# An antibody Fv against a Bacillales PDZ domain-containing protein

The target is a PDZ domain-containing protein from Bacillales: NAVIAAYQKAGKQVKYSFNGIFASSVVSDMPAKGKIEVGDKIISADGKTYESAEKLIDYISSKKAGEKVTFHIERDTKEKTVVIVLKSFPDDPKRAGIGVALYTDRNVKV

The starting Fv, with each chain numbered sequentially: VH: EVKLVESGGGLVKPGGSLKLSCTASGITSSSPLLSWVRQIPEKRLEWVASILYNGRTFYPDSVKGRFTISRDNVRNILYLQMSSLRSEDTALYYCARLGNPDYWGQGTLVTVSS VL: DIVMTQAAFSNPVTLGTSASISCRSTKSINHYYYFSLPYWYLQKPGQSPQLLIYQNRYLASGVPDRFSSSGSGTDFTLRISRVEAEDVGVYYCAQEYELKFTFGGGTKLEIK

The two are predicted to dock like this:
């Protein structure tokens, strides 16, 4: 992020507003299909909150195909609980996941 | 049946403002994302704004700060408020749902000219 | 930012033969954790765009199976077997990242 880099070079503190972790796409032949939708906010996984999509992805990636993850999500201002069983990725069978792209939404405060 | 109908296009001078509307019949309250996509005739498509049902908005840098997308979930109307308009904003503006299945309106023409 | 690059024109094709349309992105798109696979749209003359293939794999509703897609990483191809007159138009690839969209410049399919 060019703004962040410029601030760090100038010795300035960079502040963020953390808005959440969100689903940006769902893979049709993976287990999140029908349980997570684009735009869902991921509140927690297995009872823990995460500070970034990367940390949440690290957690999900640590699990194997056949294991479960229980997600608390927000959709259309309502909270929901979904249980998803991990599956090997069709294009990379060595890895398992749920088939959702996640991103961290945050704004840089100056 | 899903039907998207845009309105509000027209001729405006540089620096001016214009508000586009899109009536979205047949779209359920659980439809997560509605978008505006523009097209200069015989040129590329360009996404310009999206909004989730919960009001969260997304923009490319090219329009950020100048365009505001909003939606009325009761009336199923999508809006695009455009300000500080430039000649490069001249385009046919589509109201769209970009997922599968996709839905597009027929577009409303915005011309920004001195 | 991701840029999707397409040639402006395909080689003209004879009805009933195959056509291929290429799309290249500046970033790899097949990471299930951060990026989605590309979408393909057709805009027929005088019409709004319509989705053909999503996630570079799945046919959209009502799209005939003579349309298919392949590729990974940064290089993707839309293939049309047995080209018909109704396939004339401009084909766009598109990428979604963090709920933001980028379209390629479009490739016009021409018939001899």
């Amino acid at each position: 992020n060019a703004v962040i880099a410029a601030y760090q070079k100038a010795g300035k503190q960079v502040k963020y507003s953390f808005n959440g972790i969100f689903a940006s796409s769902v893979v049709s032949d993976m287990p999140a299909k029908g349980k997570i939708e684009v735009g869902d906010k991921i509140i927690s996984a297995d009872g823990k909150t995460y500070e970034s999509a990367e940390k949440l992805i690290d957690y999900i990636s640590s699990k194997k195909a056949g294991e479960k993850v229980t997600f608390h999500i927000e959709r259309d201002t309502k909270e929901k609980t979904v249980v998803i069983v991990l599956k090997s990725f069709p294009d990379d069978p060595k890895r398992a996941g749920i088939g959702v792209a996640l991103y961290t939404d945050r704004n840089v405060k100056v | 049946e899903v039907k998207l109908v845009e309105s509000g296009g027209g001729l405006v001078k540089p620096g001016g403002s214009l508000k586009l509307s899109c009536t979205a019949s047949g779209i359920t309250s659980s439809s997560p994302l509605l978008s505006w996509v523009r097209q200069i005739p015989e040129k590329r498509l360009e996404w310009v704004a999206s909004i989730l049902y919960n009001g969260r908005t997304f923009y490319p840098d090219s329009v950020k700060g100048r365009f505001t997308i909003s939606r009325d979930n009761v009336r199923n109307i999508l809006y695009l408020q455009m300000s500080s308009l430039r000649s490069e904003d001249t385009a046919l503006y589509y109201c769209a749902r970009l997922g599968n299945p996709d839905y597009w309106g027929q577009g409303t023409l915005v011309t920004v000219s001195s | 930012d991701i840029v999707m690059t397409q040639a402006a024109f395909s080689n003209p094709v004879t009805l009933g033969t195959s056509a291929s349309i290429s799309c290249r992105s500046t970033k790899s798109i097949n990471h299930y954790y951060y990026f989605s696979l590309p979408y393909w749209y057709l805009q027929k003359p005088g019409q709004s765009p319509q989705l053909l293939i999503y996630q570079n794999r799945y046919l959209a509703s009502g799209v005939p199976d003579r349309f298919s897609s392949s590729g990974s990483g940064t290089d993707f191809t839309l293939r049309i077997s047995r080209v018909e007159a109704e396939d004339v138009g401009v084909y766009y690839c598109a990428q979604e990242y963090e709920l933001k969209f980028t379209f390629g410049g479009g490739t016009k399919l021409e018939i001899k």

Every gain, loss and unchanged result described here is a computational estimate, as is every structure; none is measured.

## Light CDR-L2 and the contacts around target Y103

Step 1, light Y34G/Y58H/E96A, is predicted to be deleterious. In the starting design, light Y58 lies against the target loop at S28 and D29 and hydrogen-bonds to both the backbone and side chain of D29. Light Y34 meets the helix residue I57 of the target, and light E96 meets target S24. All three side chains shrink, which may cost contact, but the variant cannot be placed reliably.

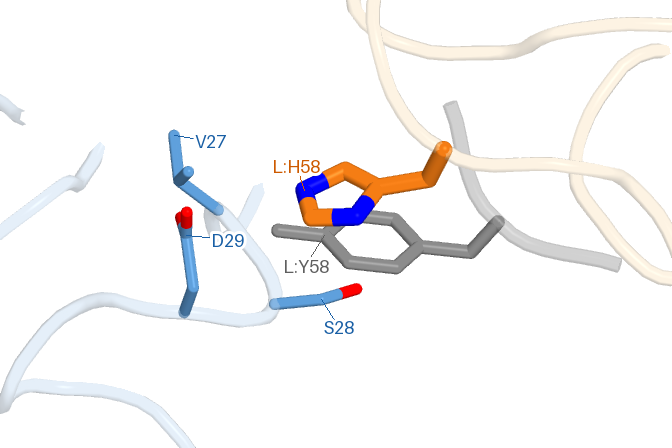
Light Y58H beside target V27, S28 and D29, with the old side chain in gray, the new one in orange and target residues in blue. Here and below, any dashes link polar atoms that lie close in one sampled model; the text counts only contacts that most of the models share.

Step 2 combines heavy L52Q/R56M with light E98D and ranks lower than the start. Heavy L52 originally rests on target G39, heavy R56 lies on target F22 and forms a salt bridge with D105, and light E98 touches target Y103. The mutations respectively add polarity, remove a charge and shorten a side chain. Without a dependable model of the complex, their effects remain unresolved.

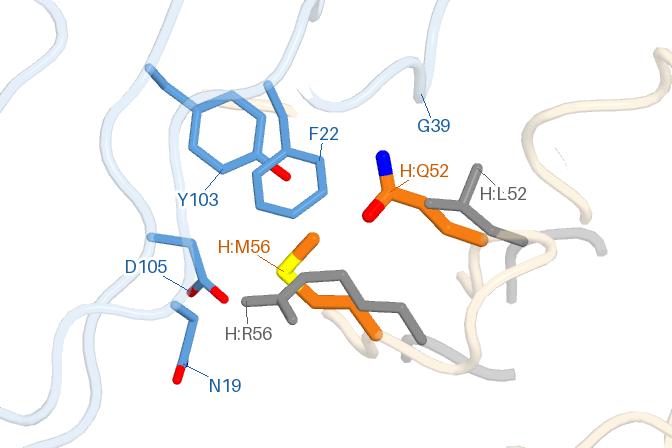
Heavy R56M and L52Q near target F22, G39, Y103 and D105.

With heavy S30L and light Q55N/Y58R in step 3, predicted affinity falls. Heavy S30 only grazes target D76, whereas light Q55 hydrogen-bonds to the target backbone at V26 and S28. Asparagine may be too short for those bonds, and arginine may not replace the tyrosine's contacts, though the new binding geometry is uncertain.

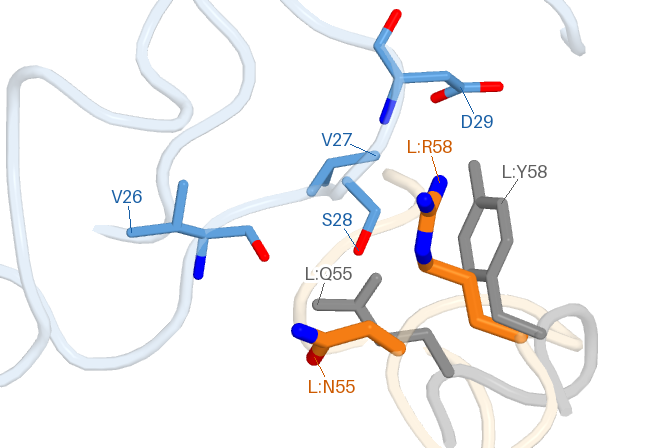
Light Y58R and Q55N, laid onto the earlier design's pose, beside target V26 to D29.

Step 4, heavy R56S with light L99R, is predicted to diminish binding, so the starting design stands. Serine cannot form the salt bridge to target D105, and arginine brings charge and length to where leucine fits among target S24, V38 and Y103. Either could matter, and no trustworthy pose emerges to distinguish them.

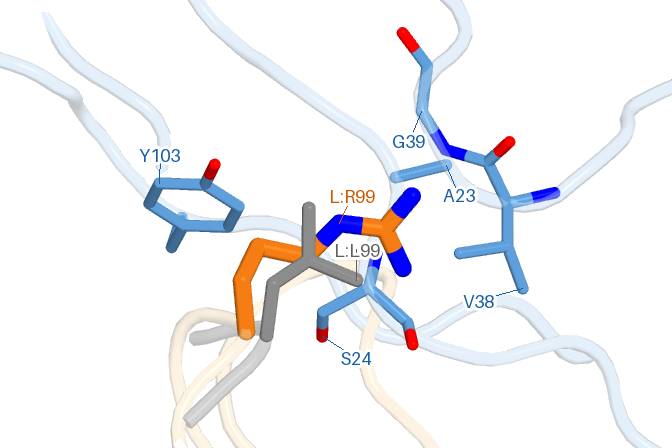
Light L99R, laid onto the earlier design's pose, among target S24, V38 and Y103.

## Light CDR-L1, heavy CDR-H2 and the target's loops

Step 5, light Y33R/F35H, is predicted to be neutral and is not kept. Light Y33 contacts target I57 and F89 and hydrogen-bonds to the target backbone at A96 and L102, while arginine merely brushes E54 and I57. Light H35, however, settles against target F89 and V100, where phenylalanine only skims A101. Elsewhere, heavy P32 gains target V38 and heavy R56 loses its packing against target D105. The gains and losses may roughly cancel.

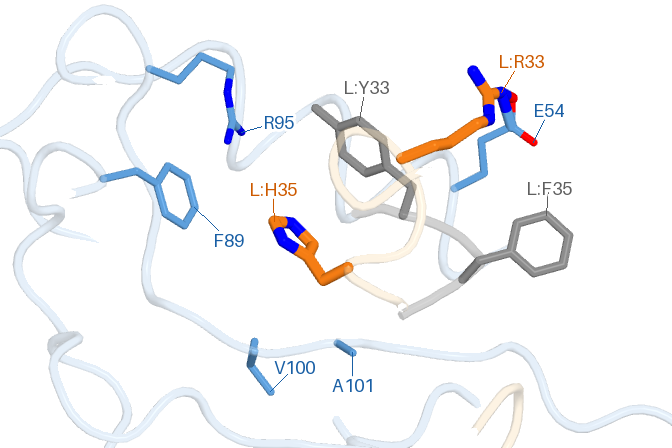
Light Y33R/F35H near target E54, F89 and V100, with the old binder laid onto the new pose.

Step 6 joins heavy Y53R to light Y34G/L99I and is predicted to bind far better, becoming the best design so far. Heavy Y53 simply leans on target D76; arginine forms salt bridges with both E37 and D76, a natural match for these acidic loop residues. Light G34 gives up the tyrosine's contact with target I57, and light I99 keeps target S24 and Y103 but not V38. Light Q55 also gains target V27, while light R57 loses its salt bridge to target D91. The new charge pairing is a plausible cause, but it is not tested alone.

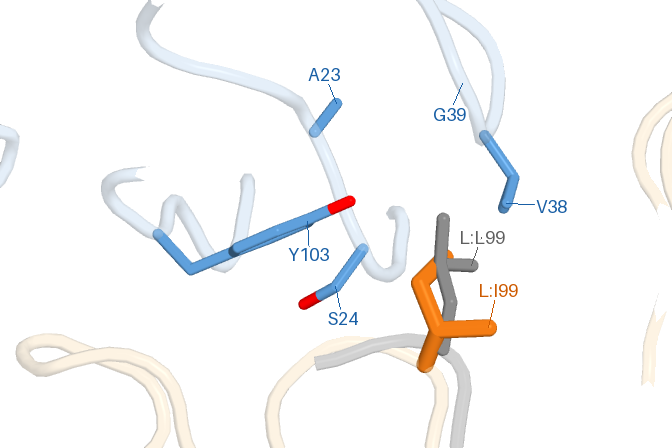
Light L99I among target S24, V38 and Y103.

Step 7, heavy T57A/N100D with light Y58N, ranks higher and is carried forward. Neither heavy position holds a steady contact before or after. Light N58 trades the ring's packing against target S28 and D29 for a hydrogen bond to S28, and the salt bridge from light R57 to target D91 returns. A small amide may suit this polar loop, although the heavy mutations could contribute indirectly.

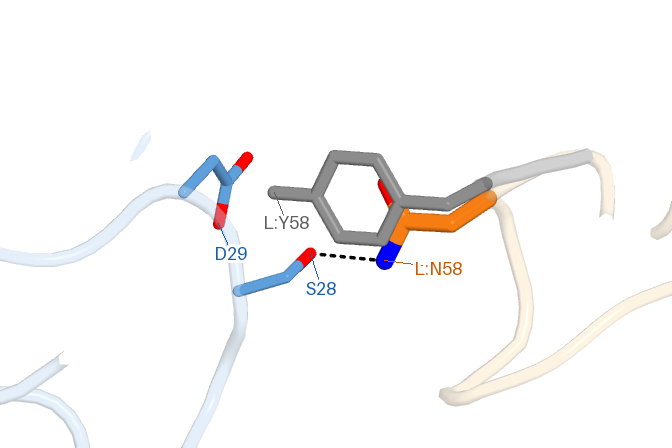
Light Y58N beside target S28 and D29.

In step 8, heavy R53Y with light H31E/G34Y, predicted affinity falls sharply. The two restored tyrosines make only glancing contacts, heavy Y53 with target D76 and light Y34 with target F89. The salt bridges to target E37 and D76 disappear, and a new one from the previously unengaged light position 31 to target R95 evidently does not compensate for the reversions.

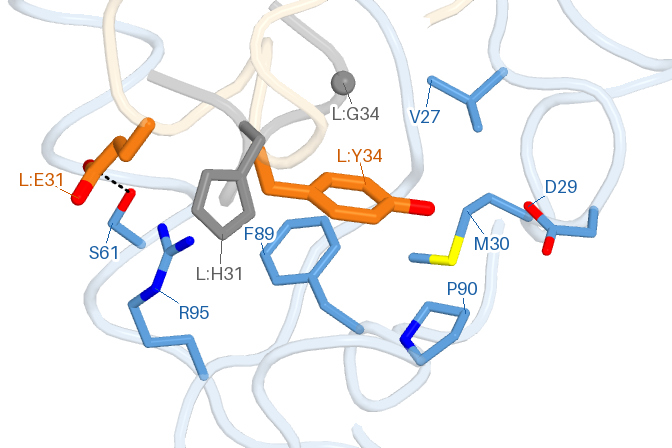
Light G34Y and H31E near target F89, P90 and R95, with the old binder laid onto the new pose.

Step 9, heavy R53G/F58W with light G34L, is predicted to be strongly deleterious. Glycine abandons the acidic pair, heavy L52 loses target G39, and heavy W58 hardly reaches target Y103, like the phenylalanine before it. Light L34 does gain the target helix at E54 and I57. The result again suggests that heavy R53 matters, but both steps that remove it also put a bulky residue at light 34.

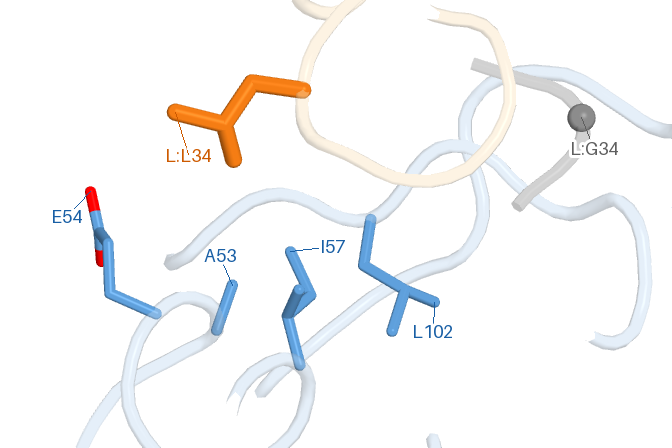
Light G34L near target E54, I57 and L102, with the old binder laid onto the new pose.

## Aromatic and charged contacts across both chains

Step 10, light Y32F/Y33F/Y54W, is predicted to bind worse than the best design so far. Both phenylalanines retain target F89; light F32 adds target G99 and V100, and light F33 adds target I60, S61 and G97 and a backbone hydrogen bond to R95. In the framework, light W54 sits more fully against target S28. The contacts do not explain the decline, and more packing need not mean a better design.

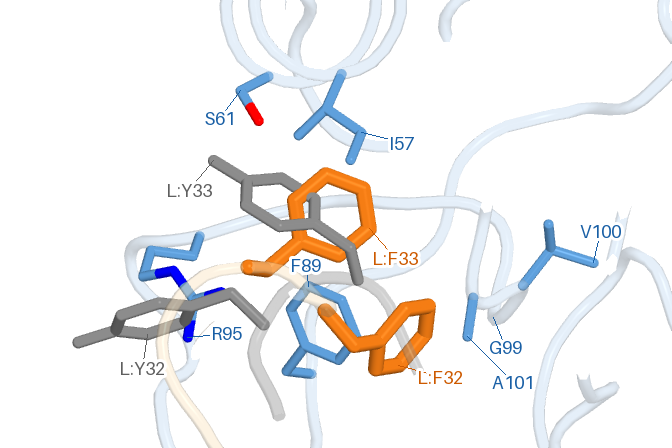
Light Y33F and Y32F among target S61, F89, R95, G99 and V100.

Step 11 pairs heavy L52F with light Y54F/R57Q and ranks far lower. Heavy F52 covers target V38 and G39 as leucine does, and light position 54 stays at the fringe of target S28. The clear difference is that light Q57 loses the salt bridge to target D91. That may contribute, but step 6 improves while losing the same bridge, so the other mutations remain suspects.

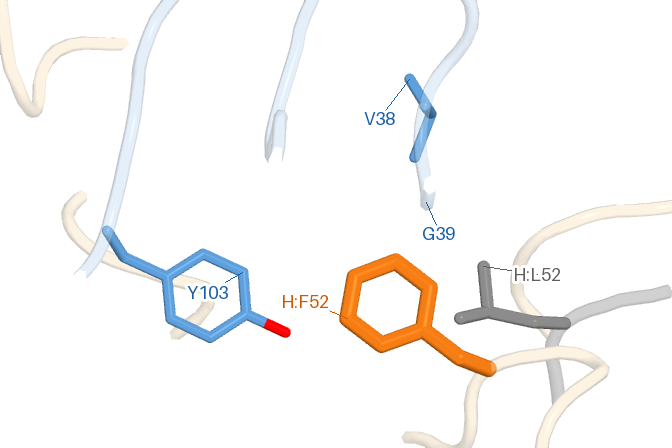
Heavy L52F beside target V38, G39 and Y103.

Heavy N54S/R56N, in step 12, is predicted to be beneficial, and both mutations are kept. Heavy position 54 makes no lasting contact in either form, and heavy N56 surrenders the arginine's packing and salt bridge with target D105. The contacts offer no reason for the gain. They do suggest that this bridge is dispensable, so its loss need not explain steps 2 and 4.

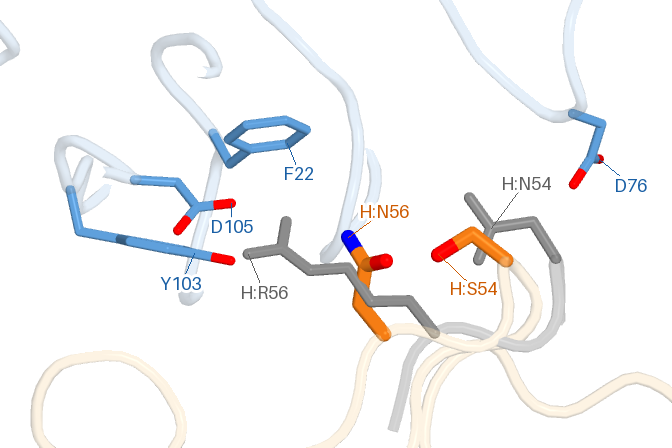
Heavy R56N and N54S near target F22, D76, Y103 and D105.

## The light-chain loops at target I57, F89 and S24

Step 13, light Y33M/E96H, is predicted to diminish binding. In the best design so far, light Y33 spans target I57, F89, V100 and A101, with hydrogen bonds to R95 and the V100 backbone. Methionine retains only I57. Light H96 firms up a marginal contact with target S25, while light R57 slips off target P90. A flexible side chain with no hydroxyl probably substitutes poorly for the tyrosine.

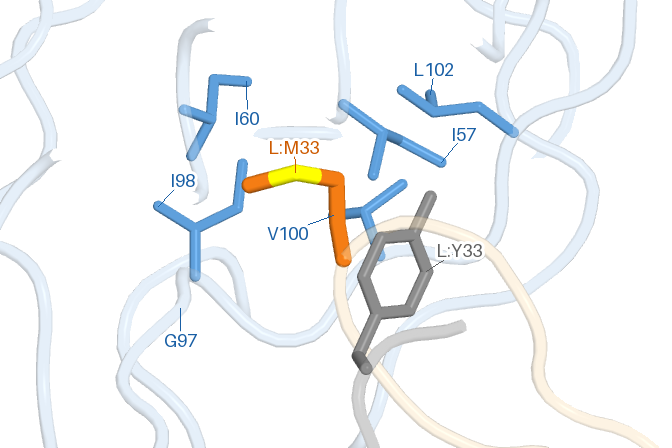
Light Y33M near target I57, V100 and L102, with the old binder laid onto the new pose.

Step 14, light G34A/P38L, is predicted to boost binding and becomes the best design so far. Glycine only grazes target R95, whereas alanine sets its methyl group against target F89. Light position 38 has no steady contact either way, but its neighbours shift: light F35 gains target A101, light L37 gains target S25, and light Y33 leaves target F89. Replacing a glycine and a proline alters backbone preferences, so the pair may reseat the loop.

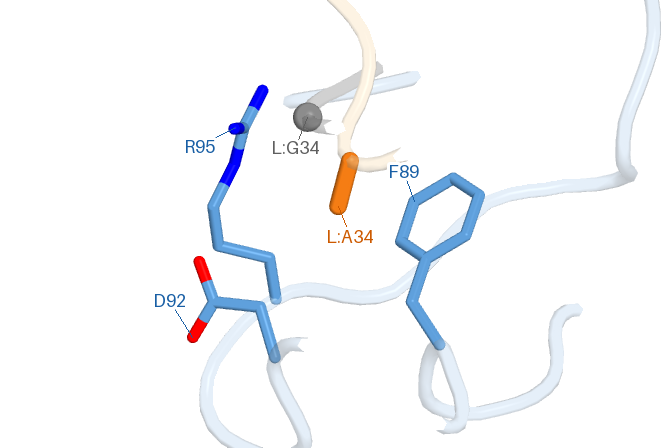
Light G34A near target F89, D92 and R95.

With light Y33V/L37R in step 15, predicted affinity falls steeply. Valine touches target V100 and A101 but lacks the tyrosine's reach to I57 and its hydrogen bond to the L102 backbone. Light R37 meets target A101 instead of S25, and light F35 loses both target F89 and A101. The damage appears to spread beyond the mutated side chains.

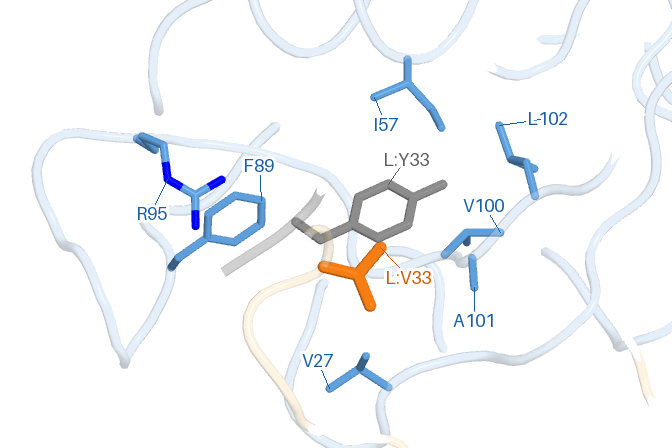
Light Y33V among target I57, V100, A101 and L102.

Step 16, light Y33R/F35K, ranks lower. Light R33 exchanges the tyrosine's contacts for a salt bridge with target D58. Light F35 nestles among target V27, F89, G99 and A101, whereas lysine scarcely reaches E54, and light A34 loses target F89 too. Since light Y33R is tolerated alongside histidine in step 5, losing the ring at light 35 may be the greater cost, though the backgrounds differ.

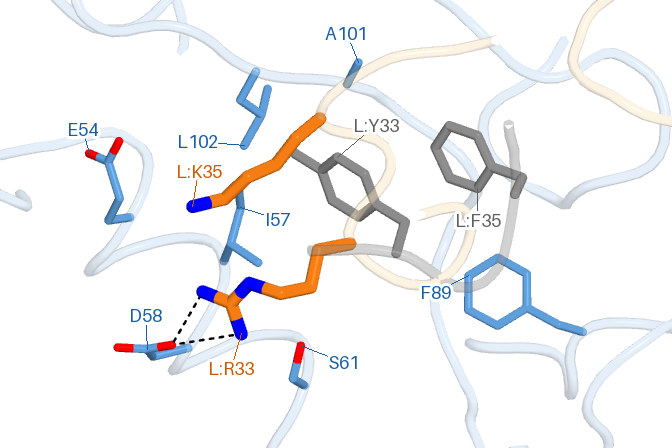
Light Y33R/F35K near target E54, I57, D58, F89 and A101.

Step 17, light R57Y/I99F, is predicted to bind far worse. Light R57 now forms salt bridges with target D29 and D91 and lies against P90, and tyrosine cannot supply that charge. Phenylalanine may also crowd the site that light I99 occupies against target S24 and Y103. Both ideas are tentative, because the variant has no reliable modelled pose.

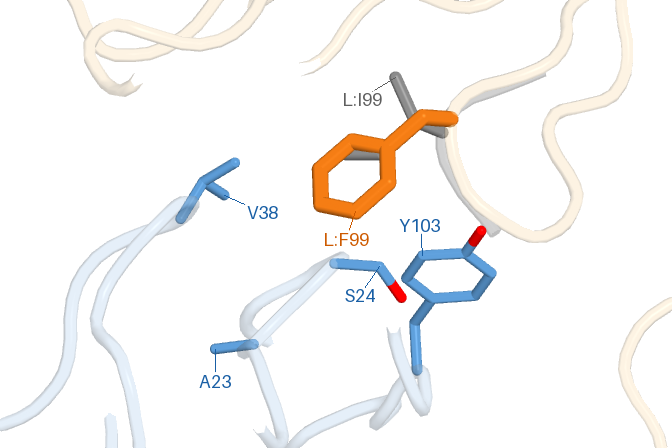
Light I99F among target S24, V38 and Y103.

## The whole interface

The best design overall comes from step 14 and ranks far higher than the start, with a confidently predicted interface. It carries heavy Y53R/N54S/R56N/T57A/N100D and light Y34A/P38L/Y58N/L99I.

Its sequence is: VH: EVKLVESGGGLVKPGGSLKLSCTASGITSSSPLLSWVRQIPEKRLEWVASILRSGNAFYPDSVKGRFTISRDNVRNILYLQMSSLRSEDTALYYCARLGDPDYWGQGTLVTVSS VL: DIVMTQAAFSNPVTLGTSASISCRSTKSINHYYAFSLLYWYLQKPGQSPQLLIYQNRNLASGVPDRFSSSGSGTDFTLRISRVEAEDVGVYYCAQEYEIKFTFGGGTKLEIK

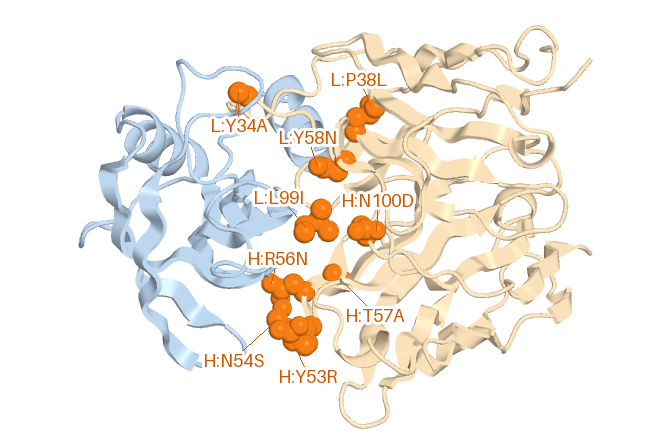
The final complex, with the target in pale blue, the binder in pale orange and side chains that differ from the start as orange spheres.

The predictions favor arginine opposite two acidic patches: heavy R53 against target E37 and D76, and light R57 against target D29 and D91. They favor aromatic rings on the largely nonpolar surface around target I57, F89 and A101, supplied by light Y32, Y33 and F35, with a small residue such as alanine at light 34. Along target V26 to S28 they prefer neutral hydrogen-bonding amides, light Q55 and N58. Medium-sized aliphatic side chains fill out the site: heavy L52 on target V38 and G39, light L37 on target S25, and light I99 on target S24 and Y103.

Designs tend to rank lower when they remove either arginine, replace light Y33, put lysine at light 35, or add bulk at light 34 or 99. An extra salt bridge is no guarantee, since those to target R95 and D58 appear in lower-ranked designs and the one to target D105 can be given up. Because every step changes several residues, these preferences are inferred from combinations, and no single mutation's effect is established.